# Side-chain edits in a minibinder against MIX23

The target is protein MIX23 from the bumblebee genus Bombus, or possibly one domain of it. The site is mostly helical and mixes charged and polar side chains with a few hydrophobic ones.

Target sequence: MIKDALKKMRQLDDKIIYMLNAILPTESFKGQSDPTTKCKDLYEQIQTGHKSRALAITRCLNASKEKVNQLKAERDNGNDSPQLLKALRKEQNTLRLLQSELNIEEVVKDHTVEAYYKKCRGFYKPSTDIEI

Starting minibinder, 94 residues: NYRRAERRINAFIKKVERLIDDLENSGDDSDDAEDKLEILRLARQALELLKSYLEFFAAVAAATGSGESKARFDRVIRIVYRQLDLYSELLASL

Predicted starting complex, target first:
Amino acid sequence: MIKDALKKMRQLDDKIIYMLNAILPTESFKGQSDPTTKCKDLYEQIQTGHKSRALAITRCLNASKEKVNQLKAERDNGNDSPQLLKALRKEQNTLRLLQSELNIEEVVKDHTVEAYYKKCRGFYKPSTDIEI
Amino acid sequence: NYRRAERRINAFIKKVERLIDDLENSGDDSDDAEDKLEILRLARQALELLKSYLEFFAAVAAATGSGESKARFDRVIRIVYRQLDLYSELLASL
């Protein structure tokens, strides 16, 4: 599950870089298409994709947090069965792996934005992402 | 700084690789051992990916010298330290 997510993030990163190279082949490219509009559309796709993936991971993360709290409450009420303690440890590890996935998503986004900026800075500069 | 973060990632990858080797050579094929191996292999993959991105951002910051590139590089360094803390907790839980 998390291994598949890492693989999908790398594939998405490669796809975005391919699209950047396809949209903006050279600086001598002129008059054939509107690079400003293409760069704006691609930036919006990058932002929308990141927000969607981050939201999906965060929903799973919040569900895992809630389950950890439920299992801790059962333990605190005196249930110390081996099954409960194992379930708690497993869910805490799931929570840590989801936190890791969110951190990696932020790095992948930063890499994609860096590649975007390199190609599109002369055509479109988003006003809302000053830190790019 | 970049050198310190890279040294810490490399040291942590070596620790994870040693733990994987120990488990693979132990003969323990229990469900617990398989779960630990899965987590350790994921951690190694994620750390190697983060190392590659850290190297990329260091090279870009050095080549461009822009405040924007340095800011993204600093953010990646902070994420790397956050990841190392997270994986230290994960390994302690195993």
């Amino acid at each position: 599950m998390i291994k598949d997510a890492l693989k999908k993030m790398r594939q998405l990163d490669d796809k975005i870089i391919y699209m950047l190279n396809a949209i903006l082949p050279t600086e001598s490219f002129k008059g054939q298409s509107d690079p400003t509009t293409k760069c704006k559309d691609l930036y919006e796709q990058i932002q929308t994709g990141h927000k969607s993936r981050a939201l999906a991971i965060t929903r799973c993360l919040n569900a895992s947090k809630e389950k950890v709290n439920q299992l801790k409450a059962e333990r605190d009420n005196g249930n110390d069965s081996p099954q409960l303690l194992k379930a708690l440890r497993k869910e805490q590890n799931t929570l840590r792996l989801l936190q890791s996935e969110l951190n990696i998503e932020e790095v992948v986004k930063d890499h994609t934005v860096e590649a975007y900026y390199k190609k599109c800075r002369g055509f479109y500069k988003p006003s809302t992402d000053i830190e790019i | 700084n970049y050198r310190r973060a890279e040294r810490r990632i490399n040291a942590f990858i070596k620790k994870v690789e040693r733990l994987i080797d120990d488990l693979e050579n132990s003969g323990d094929d229990s469900d617990d051992a398989e779960d630990k191996l899965e987590i350790l292999r994921l951690a190694r993959q994620a750390l190697e990916l983060l190392k590659s991105y850290l190297e990329f951002f260091a090279a870009v910051a050095a080549a461009t010298g822009s405040g924007e590139s340095k800011a993204r590089f600093d953010r990646v360094i902070r994420i790397v330290y956050r990841q190392l803390d997270l994986y230290s907790e994960l390994l302690a839980s195993l």

The starting binder lays its second and third helices along target residues Lys86 to Glu114, with further contacts near the target's N-terminus. All structures and binding outcomes here are computed, and none has been tested by experiment.

Each mutant is compared with the parent sequence, the best design up to that point. Edited residues belong to the binder, and their contact partners belong to the target.

## 1. Position 68

The edit is glutamate 68 to glutamine, at a helix 3 position with no steady target contact. With this edit included, the binder is predicted to track the parent sequence closely. Gln68 also finds no partner, so the charge probably matters little here. The edit is not kept.

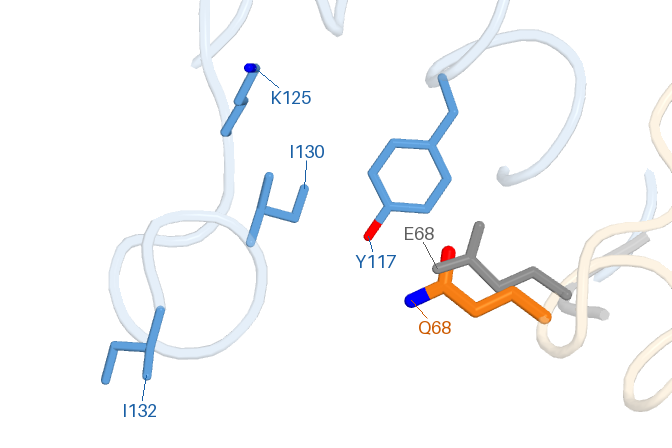
Glutamate 68 to glutamine near target Tyr117 and Lys125, with the old side chain gray, the new one orange and target residues blue. Dashes in these pictures mark polar contacts in a single prediction; only those that persist from model to model count as bonds in the text.

## 2. Position 57

Phenylalanine 57 to glutamine changes a helix 2 residue that rests against Asp110, His111 and Glu114. The edit greatly weakens predicted binding and is dropped. The mutant cannot be placed reliably on the target. A flexible amide probably cannot replace the broad nonpolar face of the ring.

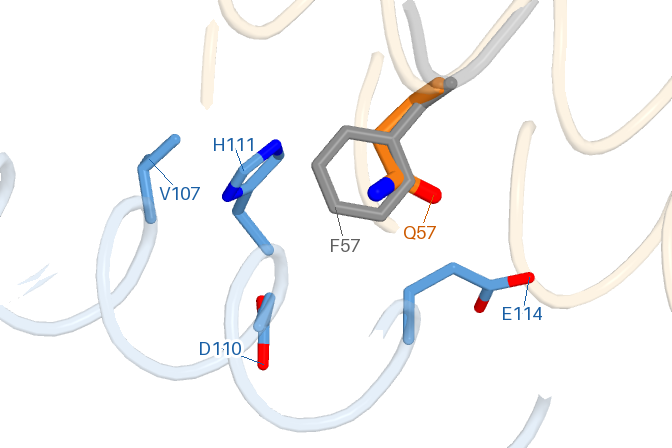
Phenylalanine 57 to glutamine, superimposed on the parent's pose, with target Asp110, His111 and Glu114.

## 3. Positions 83, 87 and 94

The edits are glutamine 83 to serine, tyrosine 87 to histidine and leucine 94 to histidine. On helix 3, Gln83 hydrogen-bonds to Ser100 and Asn103, and Tyr87 to Ser100. The terminal Leu94 grazes Asn93.

This mutant is predicted to bind far less tightly than the parent sequence and is discarded. No dependable pose emerges. The shorter side chains at 83 and 87 may fall short of their partners, although no edit is isolated.

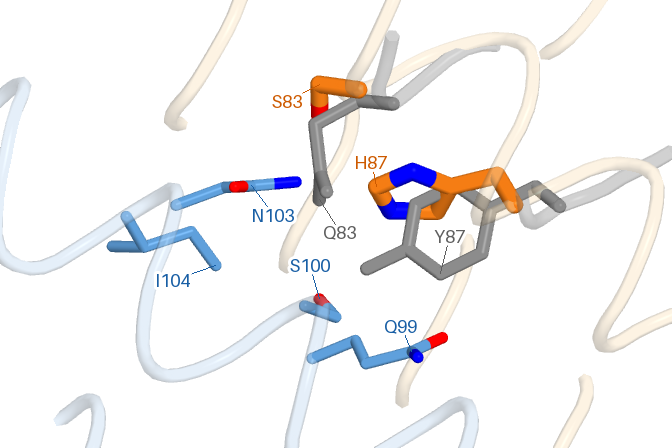
Glutamine 83 to serine and tyrosine 87 to histidine, superimposed on the parent's pose, with target Ser100 and Asn103.

## 4. Position 57

Phenylalanine 57 to histidine replaces the ring lying against Asp110, His111 and Glu114. A binder carrying this edit is expected to fall far behind the parent sequence, so Phe57 stays.

His57 still touches Asp110 and Glu114, but trades packing on His111 for a hydrogen bond to its backbone. Together with the glutamine result, this suggests that the position needs nonpolar surface more than a polar partner.

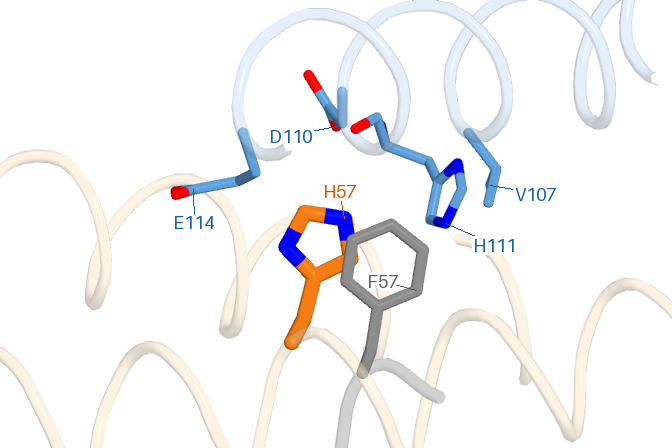
Phenylalanine 57 to histidine, with target Val107, Asp110, His111 and Glu114.

## 5. Position 76

Valine 76 to alanine trims a helix 3 residue that only brushes Asp110. The edit strengthens predicted binding, and this mutant becomes the parent sequence.

Ala76 has no steady target contact, but binder Arg72, one turn away, now packs against Asp110. Removing the branched side chain may give the arginine room, and alanine also suits a helix better than valine does.

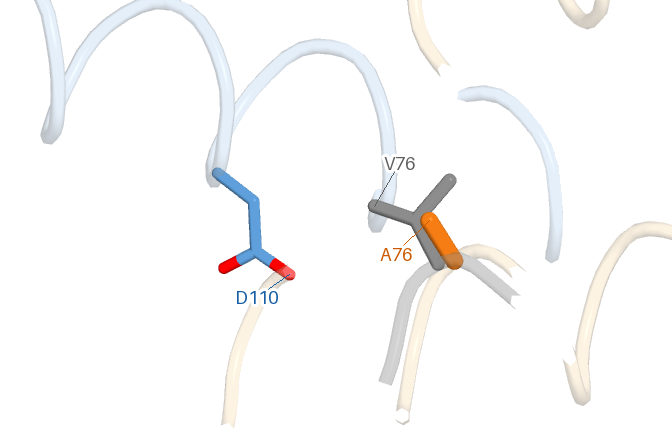
Valine 76 to alanine, with target Asp110.

## 6. Position 39

Isoleucine 39 to alanine shortens a helix 2 residue in marginal contact with Leu97. The mutant is predicted to bind about as tightly as the parent sequence and is not adopted. Ala39 makes no lasting contact, and binder Leu90 slips off Arg96. The isoleucine appears to contribute little.

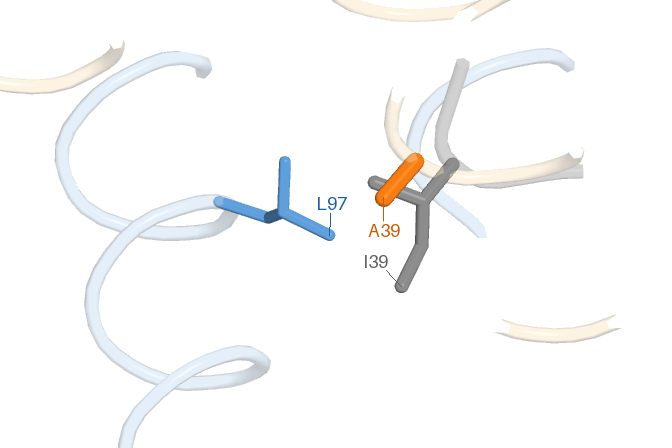
Isoleucine 39 to alanine, with target Leu97.

## 7. Positions 38, 57 and 60

Helix 2 receives glutamate 38 to threonine, phenylalanine 57 to tyrosine and valine 60 to leucine. Glu38 skims Lys3, Phe57 covers Asp110, His111 and Glu114, and Val60 lightly touches Glu114. With these edits, the binder is expected to underperform the parent sequence by a wide margin, and none is kept.

Thr38 packs against Lys3 and Lys7, but Tyr57 retains only Glu114 and Leu60 has no steady partner. Binder Leu50 also leaves Val107. A poorly accommodated hydroxyl would fit the other results at 57, but the edits cannot be separated.

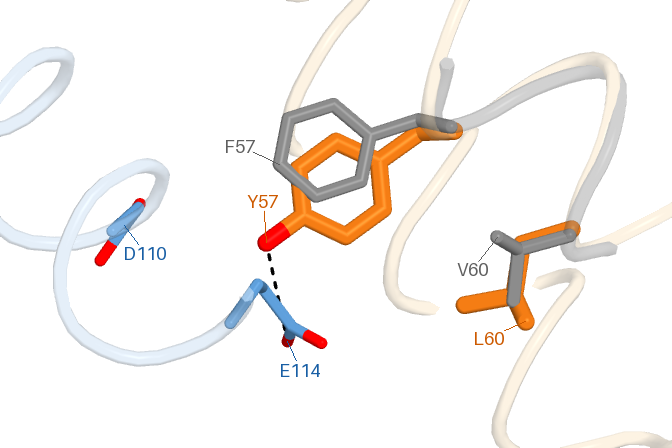
Phenylalanine 57 to tyrosine and valine 60 to leucine, with the parent superimposed on the mutant's pose, beside target Asp110 and Glu114.

## 8. Positions 53, 69 and 89

The edits are tyrosine 53 to phenylalanine, serine 69 to glycine and glutamate 89 to aspartate. Tyr53, on helix 2, hydrogen-bonds to Asp13 and lies against Val107, Val108 and His111. On helix 3, Ser69 hydrogen-bonds to Glu114 and Glu89 forms a salt bridge with Arg96.

The combination weakens predicted binding and is dropped. Phe53 and Asp89 preserve their packing, but the hydrogen bonds and salt bridge disappear. These losses may add up, and glycine may also loosen the helix.

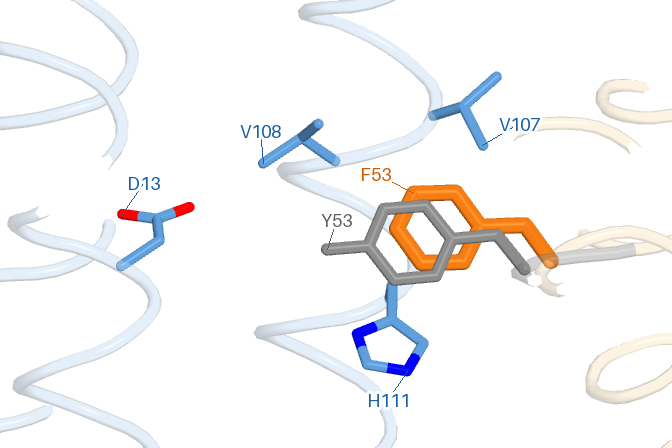
Tyrosine 53 to phenylalanine, with target Asp13, Val107, Val108 and His111.

## 9. Positions 39, 42 and 56

Helix 2 receives isoleucine 39 to alanine, leucine 42 to asparagine and phenylalanine 56 to tyrosine. Ile39 grazes Leu97, Leu42 rests on Lys3, and Phe56 lies against His111 and Glu114. This mutant is predicted to bind more tightly and becomes the parent sequence.

Asn42 now packs against Leu97, Ala39 brushes Asn93 and Arg96, and Tyr56 keeps the old ring's partners. Binder Asp31 and Asp32 gain salt bridges to Lys86 and Arg89, respectively, while contacts with target Arg10 and Asp13 lapse. Better charge pairing with this basic patch may explain the gain. The alanine edit alone was neutral, and neither of the others is isolated.

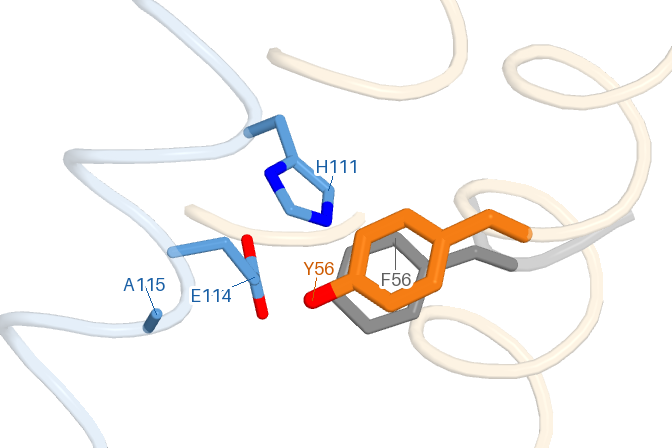
Phenylalanine 56 to tyrosine, with target His111, Glu114 and Ala115.

## 10. Position 19

Leucine 19 to alanine alters a helix 1 residue that does not steadily touch the target. With it included, the binder is expected to stay level with the parent sequence, and the edit is not kept. Ala19 likewise lies outside the interface. Binder Glu68 loses a salt bridge to Arg121, but Arg72 also moves away from that like charge, perhaps offsetting the loss.

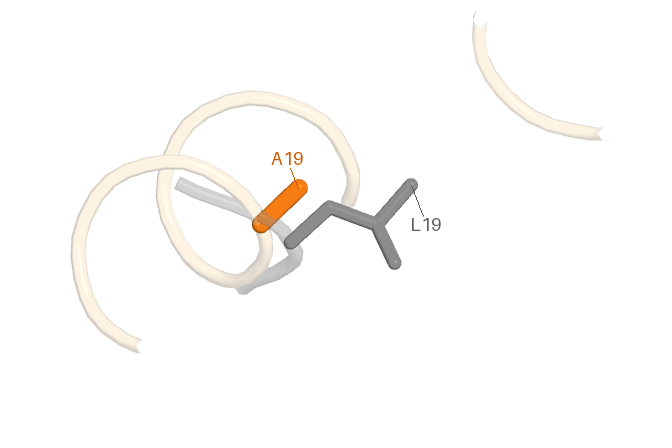
Leucine 19 to alanine, with no target residue near enough to draw.

## 11. Positions 49, 79 and 86

The edits are leucine 49 to phenylalanine, isoleucine 79 to phenylalanine and leucine 86 to isoleucine. Leu49, on helix 2, touches Ile104. On helix 3, Ile79 meets Asn103, Glu106 and Val107, and Leu86 meets Arg96, Gln99 and Ser100.

The set sharply weakens predicted binding and is discarded. Phe49 additionally reaches Ala5 and Met9, Phe79 exchanges Glu106 for Ile104, and Ile86 loses Gln99. The pose shifts, breaking the salt bridges from binder Asp31 to Lys86 and Asp35 to Arg89. The added bulk may force this movement.

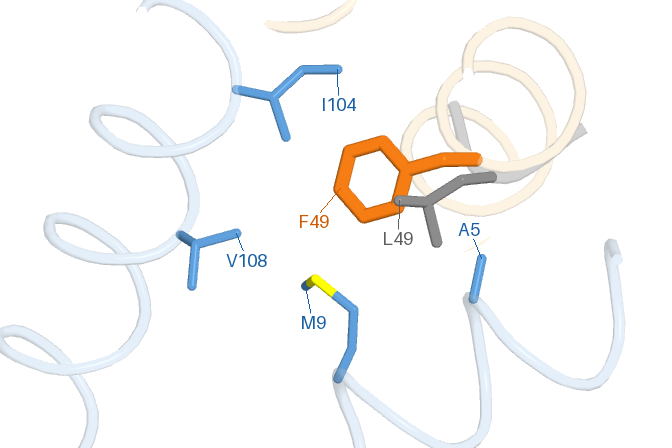
Leucine 49 to phenylalanine, with the parent superimposed on the mutant's pose, beside target Ala5, Met9 and Ile104.

## 12. Positions 12, 49 and 50

This mutant combines phenylalanine 12 to tyrosine, leucine 49 to isoleucine and leucine 50 to isoleucine. Phe12, on helix 1, has no steady target partner, while Leu49 touches Ile104 and Leu50 touches Val107.

Its predicted affinity is close to that of the parent sequence, which stays. Tyr12 remains out of contact, Ile49 adds Ala5, and Ile50 switches to Ile104. Aliphatic side chains of the same size probably cover this hydrophobic patch comparably.

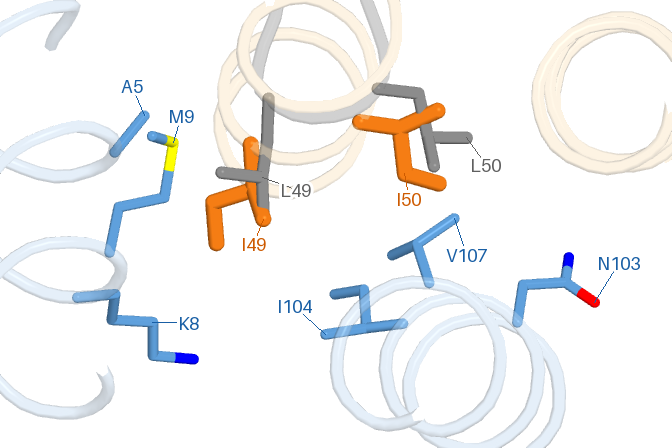
Leucine 49 to isoleucine and leucine 50 to isoleucine, with target Ala5, Ile104 and Val107.

## 13. Positions 45, 68 and 69

The edits are glutamine 45 to tyrosine, glutamate 68 to asparagine and serine 69 to arginine. Gln45, on helix 2, skims Lys3. Glu68 pairs with Arg121, and Ser69 now only grazes Glu114.

With these included, the binder is predicted to match the parent sequence closely, and they are not adopted. Tyr45 packs against Lys3, and Arg69 forms a salt bridge with Glu114. However, Arg69 sits near the like-charged Arg121, which Asn68 no longer pairs with. Gains and losses may cancel.

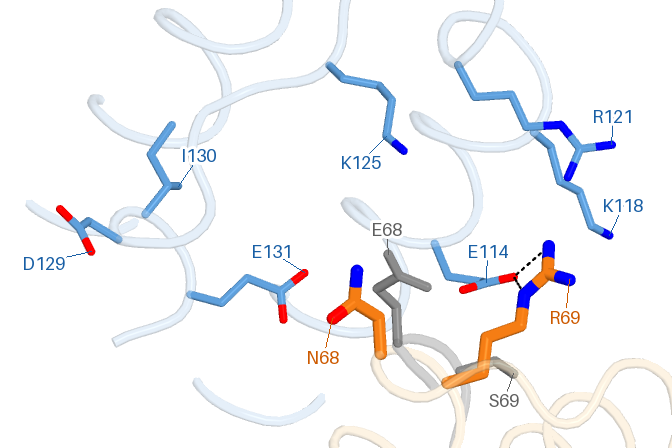
Glutamate 68 to asparagine and serine 69 to arginine, with target Glu114, Arg121 and Glu131.

## 14. Position 49

Leucine 49 to isoleucine, made alone, changes a residue resting on Ile104. It leaves predicted binding essentially unchanged and is not kept. Ile49 holds the same partner, suggesting that either branching pattern fits.

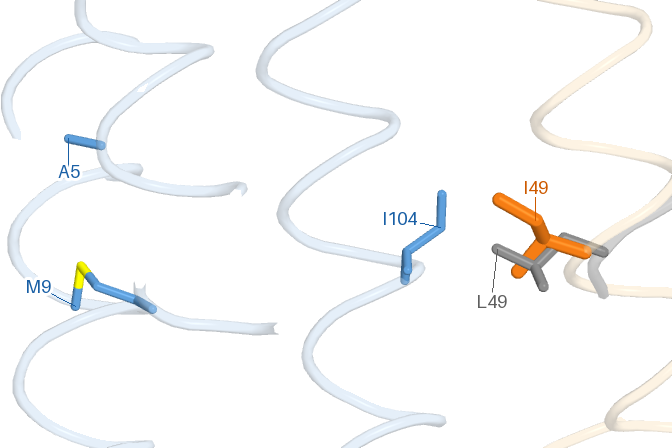
Leucine 49 to isoleucine, with target Ala5, Met9 and Ile104.

## 15. Position 73

Phenylalanine 73 to leucine affects a helix 3 residue without steady target contact. The mutant's modelled binding is about equal to that of the parent sequence, which is retained. Leu73 also stays clear of the target. Target Glu114 gains a hydrogen bond from binder Tyr56 and loses its salt bridge with Arg72, possibly an even trade.

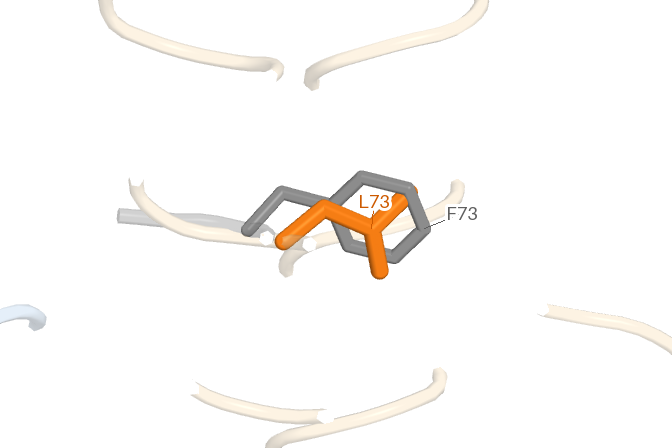
Phenylalanine 73 to leucine, with no target residue within drawing range.

## 16. Positions 49, 72 and 87

The edits are leucine 49 to tyrosine, arginine 72 to leucine and tyrosine 87 to lysine. Leu49 touches Ile104. Arg72 lies against Asp110 and Tyr117 and forms salt bridges with Glu114 and Asp129. Tyr87 rests on Arg96 and hydrogen-bonds to Ser100.

A binder with these edits is expected to trail the parent sequence badly, and they are dropped. Its placement is too uncertain to assign contacts. Leu72 cannot pair with acids, Lys87 may repel Arg96, and Tyr49 may crowd the interface, but their shares are unknown.

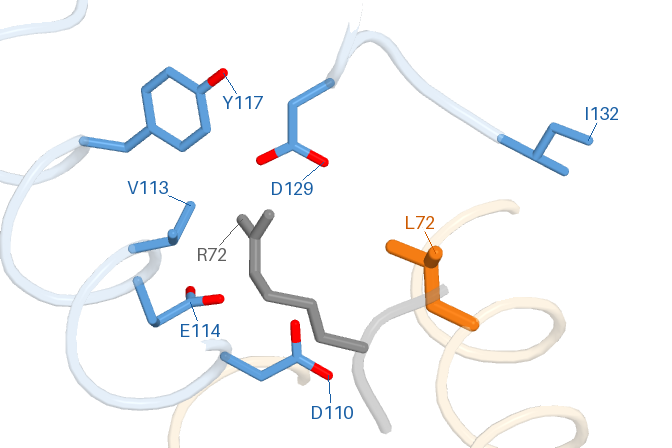
Arginine 72 to leucine, superimposed on the parent's pose, with target Asp110, Glu114, Tyr117 and Asp129.

## 17. Positions 75, 86 and 87

Helix 3 receives arginine 75 to leucine, leucine 86 to histidine and tyrosine 87 to phenylalanine. Arg75 pairs with Asp110, Leu86 lies against Arg96, Gln99 and Ser100, and Tyr87 touches Arg96 and hydrogen-bonds to Ser100.

Together the edits greatly weaken predicted binding and are discarded. No reliable pose is found. Removing a charge and a hydroxyl while making a packing residue polar could each contribute.

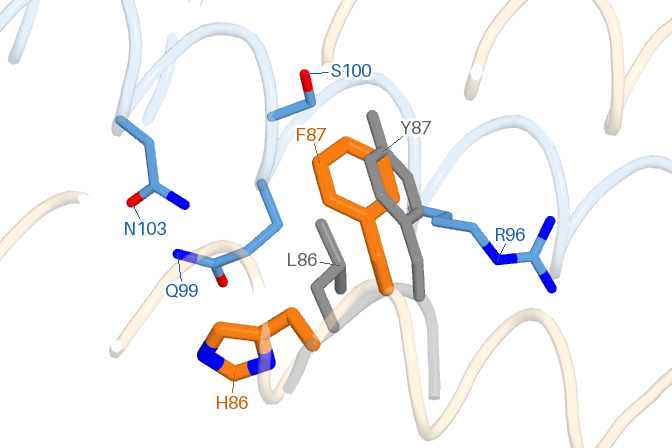
Leucine 86 to histidine and tyrosine 87 to phenylalanine, superimposed on the parent's pose, with target Arg96, Gln99, Ser100 and Asn103.

## The resulting design and what the target favors

The best design is mutant 9, which carries valine 76 to alanine, isoleucine 39 to alanine, leucine 42 to asparagine and phenylalanine 56 to tyrosine. It is predicted to bind better than the starting design, with a confidently modelled interface.

Final sequence: NYRRAERRINAFIKKVERLIDDLENSGDDSDDAEDKLEALRNARQALELLKSYLEYFAAVAAATGSGESKARFDRAIRIVYRQLDLYSELLASL

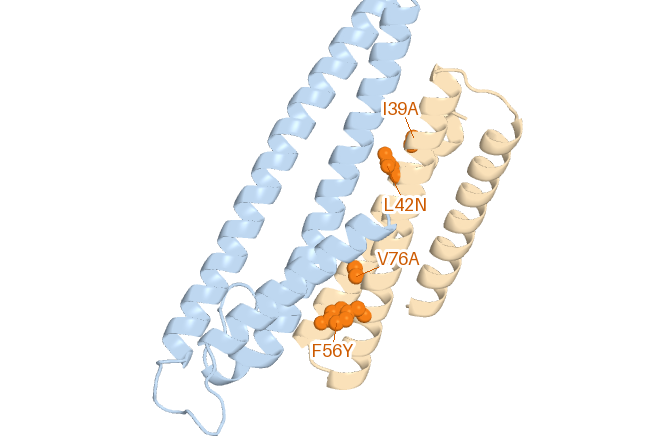
The final complex, with the target pale blue, the binder pale orange and side chains that differ from the start as orange spheres.

The predictions favor a nonpolar center with matched charges on either side. The clearest preference is for binder Phe57 against target Asp110 and His111, where glutamine and histidine each cost heavily. Aromatic residues at binder positions 53 and 56 extend this packing. Positions 49, 50 and 79 present medium-sized aliphatic side chains to target Ile104 and Val107, and a small alanine is favored over valine at 76.

In the favored model, binder Asp31, Asp32 and Asp35 face the target's basic Lys86, Arg89 and Lys90, while binder Arg72, Arg75 and Arg82 face its acidic Glu106, Asp110, Glu114 and Asp129. Binder Gln83 and Tyr87 supply hydrogen bonds around target Ser100 and Asn103, with Leu86 packed alongside.

The predictions argue most directly against a polar residue at 57. Combined edits also caution against bulky rings at 49 and 79, leucine at 72 or 75, and replacing Gln83, Leu86 or Tyr87. The single edits at 19, 68 and 73 make little predicted difference.